# Mutations in a nanobody against a Leptospira DUF5615 protein

The target is a DUF5615 domain-containing protein from Leptospira.

Target sequence: MLLYDANLSPNLVEHLSDIFPNSKHVFSLGIQSSDELIWEKAYEKKLIIVTKDNDFNKILEKKGFPPKIIQIKRGNCSTSSVVTLLKENCETIIAFTKNPEAGILFLV

Starting nanobody (VHH) binder, numbered sequentially along the chain: QVQLVESGGGMVQPGGSLRLSCAASGFTFRDAFMHWVRRAPGKGPEWVSTILPGSDETYYADSVKGRFTISRDNAKNTLYLQMNSLKPEDTALYYCAKSDTGMLYGPIEYSYWGQGTQVTVSS

Predicted structure:
């Protein structure tokens, strides 16, 4: 179950619902302006944070995981490109979510 | 054929410095996740540092933070590790390693390793 950060489209929830059901966007949680609040909510709801920047990586270095982080490193991050990237890496993402010792996945 | 060749090891006294180099060939270096891994006598591999492709973001094991600096020169296909304030517990065979996936803070599956360069810190 994924939590898409504000720098990604809310439409990802619907576009990826067949692969990543029960995913959410930070707008649907009413917490779009504070990385610390997003972190705490992801922890409480056992969500994996998906984002384009490295701010959550800095929080993870201080606090550990969970929550885990997927950072999208690809340029040209249109919504369709992000959908394609996440679909192409579906098996890697699933393996990452099941690995209790991995905290950050970088998608390029 | 992927090759990773480490150099720059040697003997130093505690508090000393060394700079390790790793010459890389056989793959697109700028796109690779690159790592330093060390193996102390009688112990298994210990992750030391990672540098990401593209953004040059760097990550370090707690035991080396503030003392070691990983860097890369994509024009020369070379990875570096600057080691300052060396301690006897830094004594190890240091490997340059490449991974195909970008996972951190857990087991990393390294696809290729170098031969290693020995670092010995003793008074």

All structures and binding outcomes described here come from prediction, and none has been measured.

## Round 1: E57D and Y59F

In the binder's CDR2, E57D shortens an acidic side chain and Y59F removes a hydroxyl. The starting design, which serves as the reference, has no reliable placement on the target, so its contacts are unknown. In this variant, predicted recognition of the target is poorer than in the reference. Its placement is also uncertain, and both mutations are dropped.

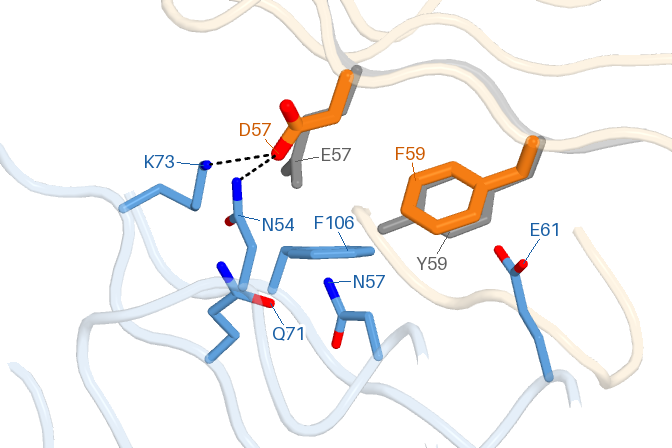
Binder E57D and Y59F, with old side chains in gray and new ones in orange, near target N54, N57, E61, Q71, K73 and F106 in blue. Throughout, dashed lines are the polar contacts of just the one model drawn; the text follows the consensus of the predictions, so the two can differ.

## Round 2: L52T and G106D

L52T puts a small polar residue in the binder's CDR2, and G106D adds an acid to its CDR3. Neither original residue has known partners. What the pair does to predicted binding, relative to the reference, is reduce it. No dependable contacts emerge to explain why, and the pair is discarded.

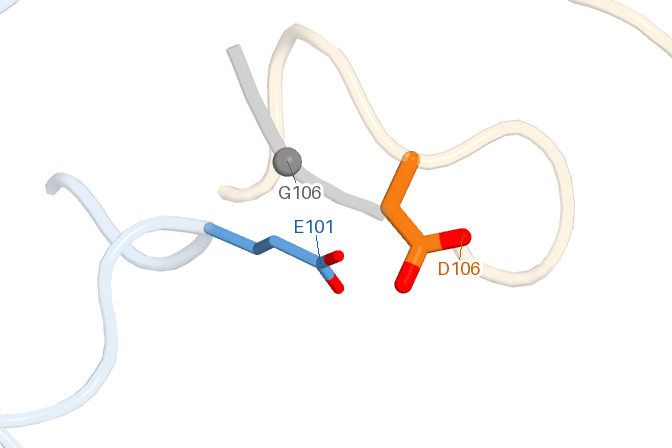
Binder G106D near target E101, with the old binder laid onto the new pose.

## Round 3: Y59N

Y59N exchanges a CDR2 aromatic ring, whose contacts are undefined, for a small amide. Were the binder to take on Y59N, the expected result would be a loss of binding. The complex remains unresolved, and the reference stands.

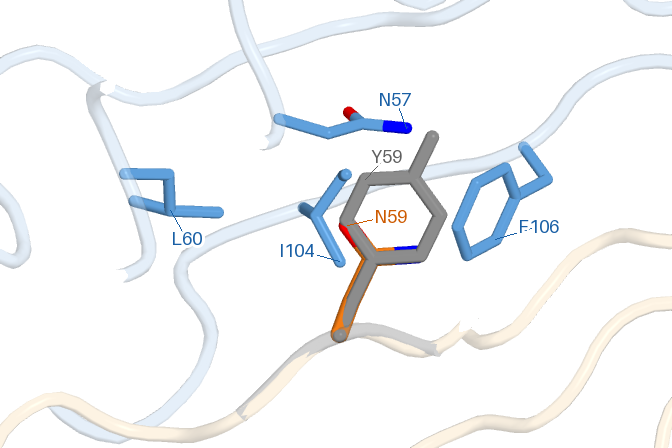
Binder Y59N near target N57, L60, I104 and F106, with the old binder superimposed on the new pose.

## Round 4: L52Y and E57Y

Two CDR2 residues without assigned contacts become bulky tyrosines. In this variant, modelled recognition falls below that of the reference. The docking is too uncertain to suggest a cause, and neither tyrosine is kept.

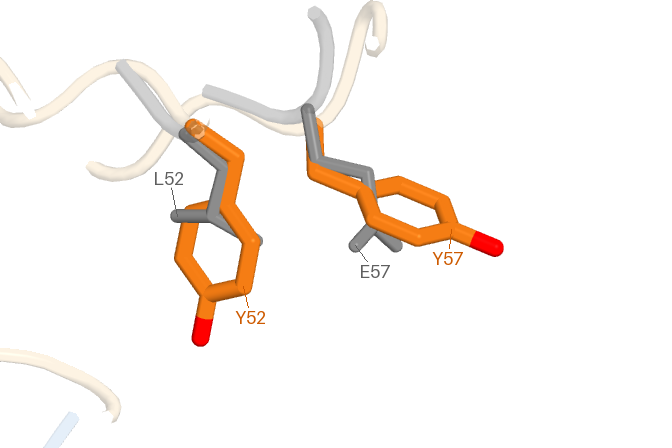
Binder L52Y and E57Y, with the old binder laid onto the new pose and no target residue close enough to draw.

## Round 5: E57R

E57R reverses the charge of binder E57, whose partners are still unknown. Its computed effect is to weaken binding relative to the reference. No trustworthy pose results, and glutamate stays.

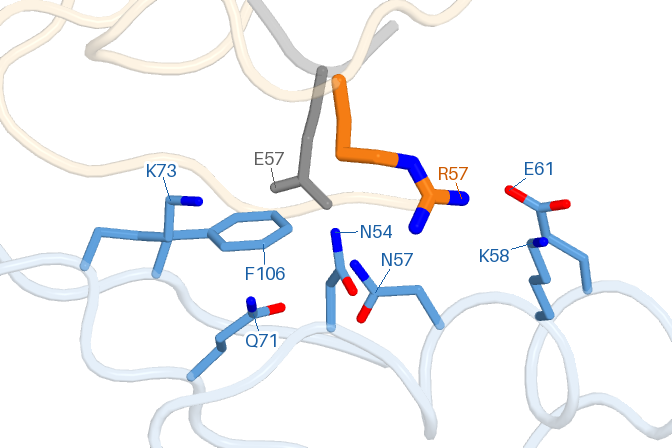
Binder E57R near target N54, N57, K58, E61, Q71, K73 and F106.

## Round 6: Y105R

Y105R replaces a CDR3 tyrosine of undetermined contacts with a flexible cation. Were the binder to adopt it, predicted binding would decline from the reference level. The model offers no structural explanation, and the starting design remains the reference.

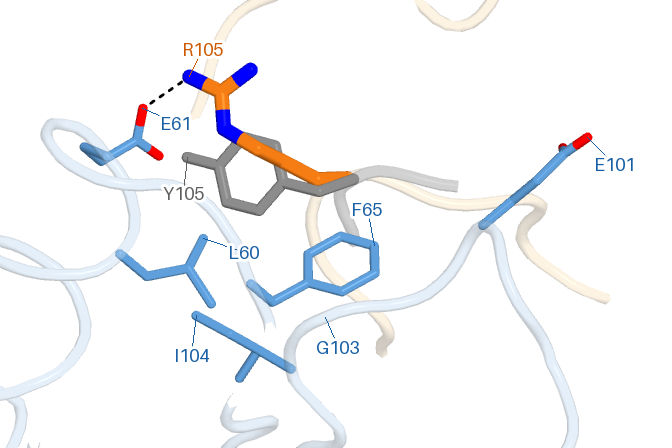
Binder Y105R near target L60, E61, F65, E101, G103 and I104.

## Round 7: G102F

G102F places an aromatic side chain on a CDR3 glycine with no established contacts. In the G102F variant, predicted recognition is improved over the reference.

The binder now has a credible pose, in which its F102 packs against target F106 and forms a backbone-to-backbone hydrogen bond with it. Target F106 lies in a strand. The new ring probably buries nonpolar surface there, while losing glycine's flexibility may help the loop pair with that strand. This variant becomes the reference.

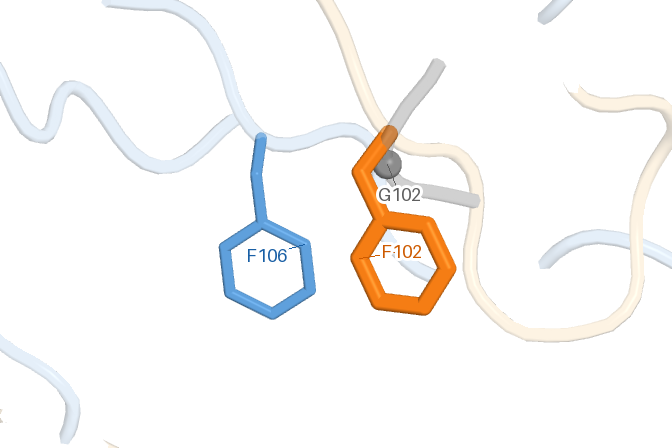
Binder G102F beside target F106.

## Round 8: Y59F and T101A

Both mutations remove a hydroxyl, and T101A also removes a methyl group. In the reference, CDR2 Y59 rests on target F106, and CDR3 T101 on target L107. What the pair does to predicted binding is improve it.

Binder F59 keeps the contact with target F106, while A101 only grazes target N89, T92, L105, F106 and L107. Binder E57 loses a hydrogen bond to target N54. Less polar side chains may suit this largely hydrophobic surface, but neither mutation can be credited alone. Y59F was also part of the poorer variant in round 1, with a different partner and without F102. Both mutations enter the reference.

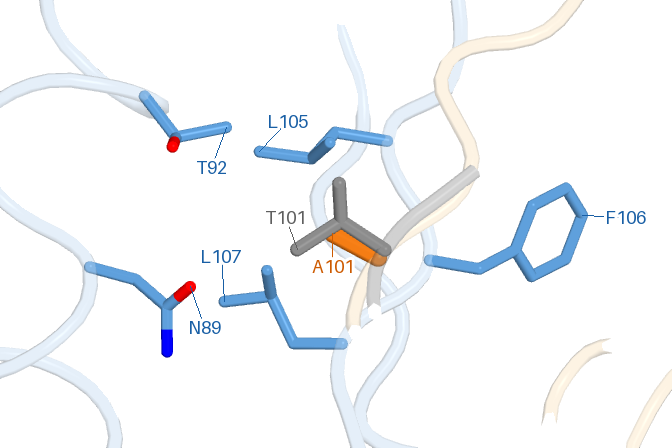
Binder T101A near target N89, T92, L105, F106 and L107.

## Round 9: F102G

F102G restores glycine where binder F102 packs against target F106 and hydrogen-bonds to its backbone. Were the binder to take on this reversion, the predicted result would be a large loss of binding against the reference.

The pose is no longer reliable. Glycine can make the same backbone bond in principle, so the ring's packing or a stiffer loop seems necessary to hold it in place. F102 is retained.

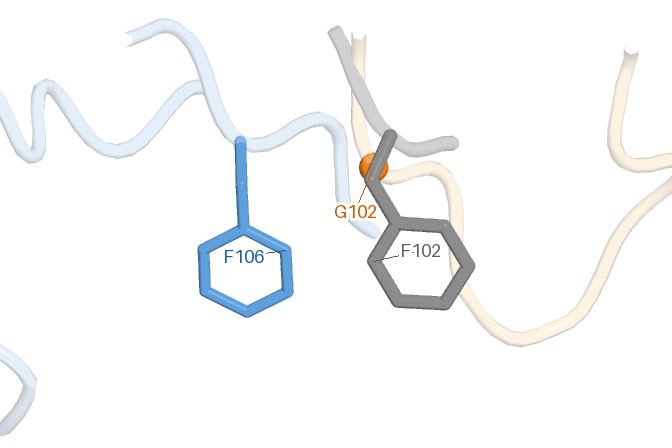
Binder F102G beside target F106.

## Round 10: F102Y

F102Y adds a hydroxyl to the binder ring that lies against target F106. In this variant, computed recognition is poorer than in the reference.

Tyrosine preserves both the packing and the backbone bond, so the contacts do not explain the decline. One possibility is that the hydroxyl sheds water without gaining a partner. The reference is unchanged.

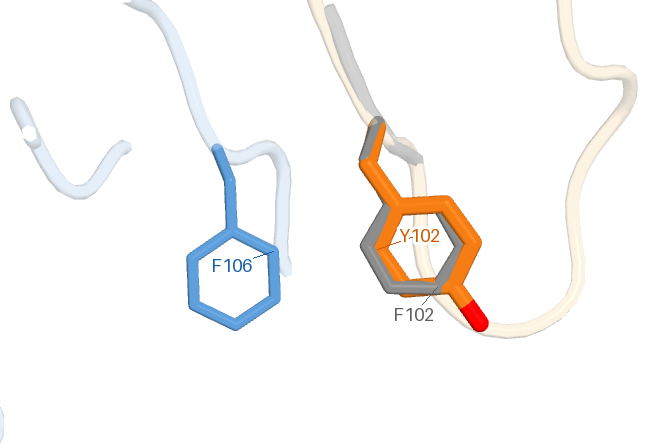
Binder F102Y beside target F106.

## Round 11: M103Y

M103Y alters the CDR3 methionine that nestles against target F96, N99, A102 and L105. What it does to modelled binding, relative to the reference, is reduce it sharply.

The binder can no longer be placed with confidence. A rigid ring probably fits this site less readily than flexible methionine, which is kept.

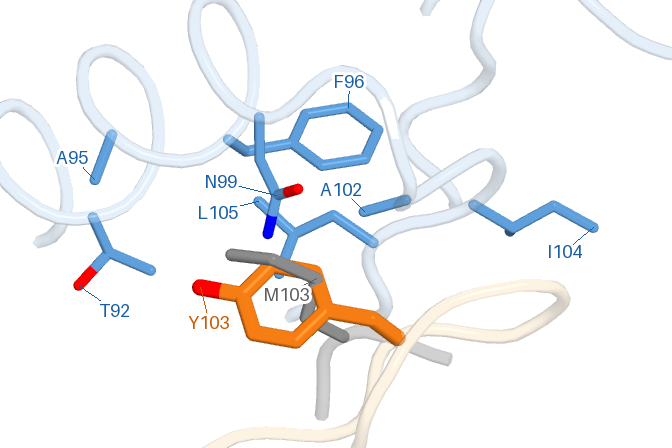
Binder M103Y near target T92, A95, F96, N99, A102, I104 and L105.

## Round 12: A101V and F102G

A101V enlarges a binder residue that brushes target N89, T92 and L105 through L107, while F102G removes the ring lying on target F106. Were the binder to take on both, binding is predicted to fall far below the reference.

The pose becomes uncertain. F102G alone causes a large loss in round 9, so valine evidently fails to compensate, although its own effect is unknown. Neither is carried forward.

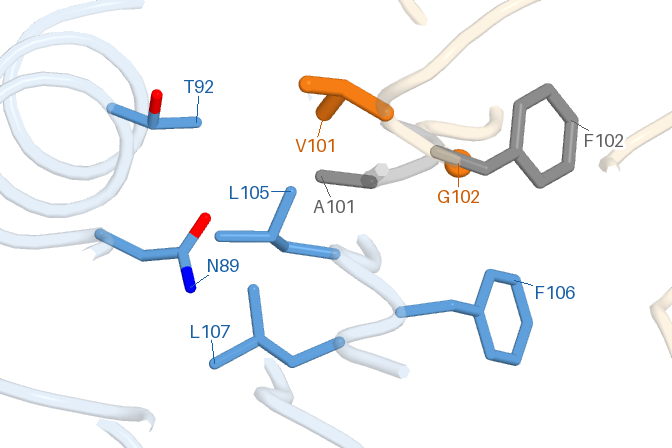
Binder A101V and F102G near target N89, T92, L105, F106 and L107.

## Round 13: D100Y and F102E

These mutations exchange the places of acidic and aromatic character in CDR3. Binder D100 makes only glancing contact with target V108, whereas F102 engages target F106 through packing and a backbone bond. In this variant, predicted recognition is far poorer than in the reference.

No dependable pose survives. Replacing the ring with a charge beside target F106 is a plausible cause, though D100Y may contribute. Both are rejected.

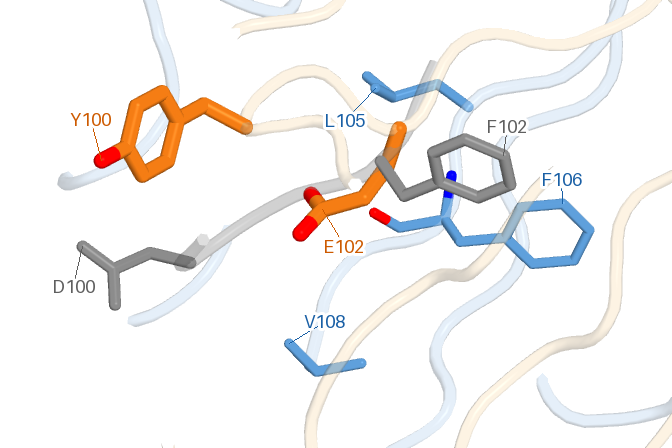
Binder D100Y and F102E near target L105, F106 and V108.

## Round 14: F33I

F33I substitutes a smaller, branched side chain for the CDR1 ring that contacts target K73, F106, L107 and V108. What it does to predicted binding, relative to the reference, is improve it greatly.

Binder I33 packs only against target V108. Elsewhere, binder D100 gains a backbone-to-backbone hydrogen bond with V108, and binder M103 loses contact with target L105. The bulky ring may have kept CDR3 from settling along the end of the target chain, despite touching more residues. F33I joins the reference.

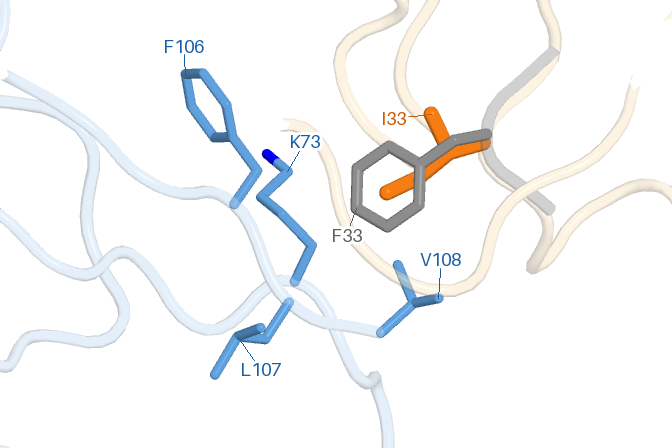
Binder F33I near target K73, F106, L107 and V108.

## Round 15: F59Y and L104I

F59Y returns a hydroxyl to the CDR2 ring on target F106. L104I moves the side-chain branch of a CDR3 residue that packs against target I104 and pairs with its backbone. Were the binder to take on both, the expected result would be a large loss of binding relative to the reference.

Those contacts persist, binder I104 additionally reaches target F106, and binder M103 regains target L105. The contacts therefore do not account for the loss. Burying the hydroxyl or crowding the backbone with a β-branch could be costly, but the two effects cannot be separated. The reference stands.

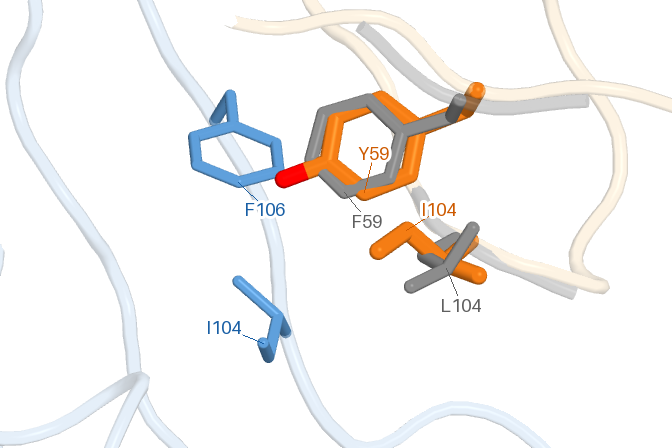
Binder F59Y and L104I near target I104 and F106.

## Round 16: D100K and M103Y

D100K reverses the charge of the binder residue whose backbone bonds to target V108. M103Y replaces the methionine lying against target F96, N99 and A102. In this variant, modelled recognition is poorer than in the reference.

Binder K100 keeps the backbone bond, and Y103 adds target L105 to methionine's contacts. Binder Y105 gains a backbone hydrogen bond to target N99 and packing against target E101, but binder L104 loses both its backbone bond and its packing with target I104. Consistent with round 11, tyrosine at position 103 may displace the loop, although a role for D100K cannot be excluded. Neither is kept.

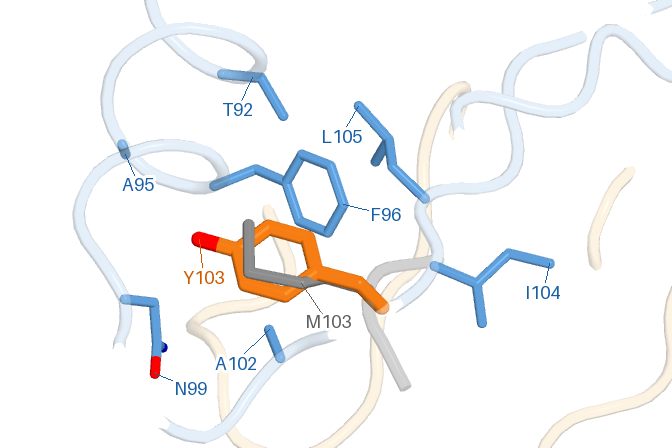
Binder M103Y near target T92, A95, F96, N99, A102, I104 and L105.

## The design with F33I, Y59F, T101A and G102F

The best design is the reference established in round 14. It has a confidently modelled interface and is predicted to bind far better than the start.

Final sequence: QVQLVESGGGMVQPGGSLRLSCAASGFTFRDAIMHWVRRAPGKGPEWVSTILPGSDETFYADSVKGRFTISRDNAKNTLYLQMNSLKPEDTALYYCAKSDAFMLYGPIEYSYWGQGTQVTVSS

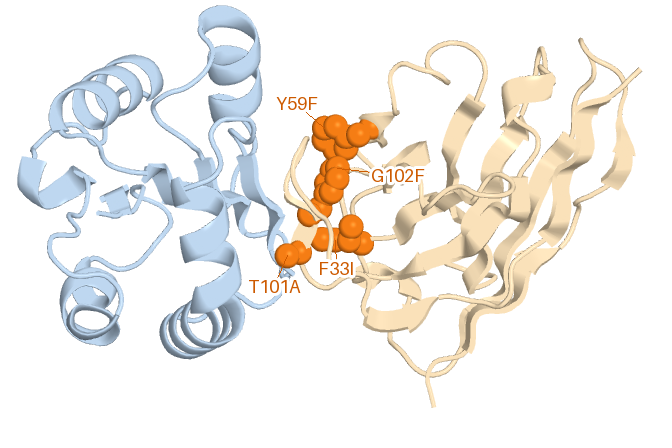
The whole final complex, with the target in pale blue, the binder in pale orange and side chains that differ from the start as orange spheres.

## What the predictions favor

The predictions favor a CDR3 that runs along the target's C-terminal strand, with binder D100, F102 and L104 making backbone hydrogen bonds to target V108, F106 and I104, respectively. The best-supported side-chain choices in the binder are phenylalanine at 102, flexible methionine at 103 and compact, hydrophobic isoleucine at 33.

In CDR2, nonpolar L52 and F59 also cover target F106, P53 meets target V108, and acidic E57 forms a salt bridge with target K73 and a hydrogen bond with target N57. Binder F59, A101 and L104 are favored too, though the evidence comes from paired mutations.

The predictions argue against glycine or tyrosine at binder position 102, tyrosine at 103 and phenylalanine at 33, as well as the combinations of D100Y with F102E and F59Y with L104I. Extra contacts alone do not improve predicted binding, and the preferred side chains appear to be those that cover the hydrophobic strand while leaving room for the backbones to pair.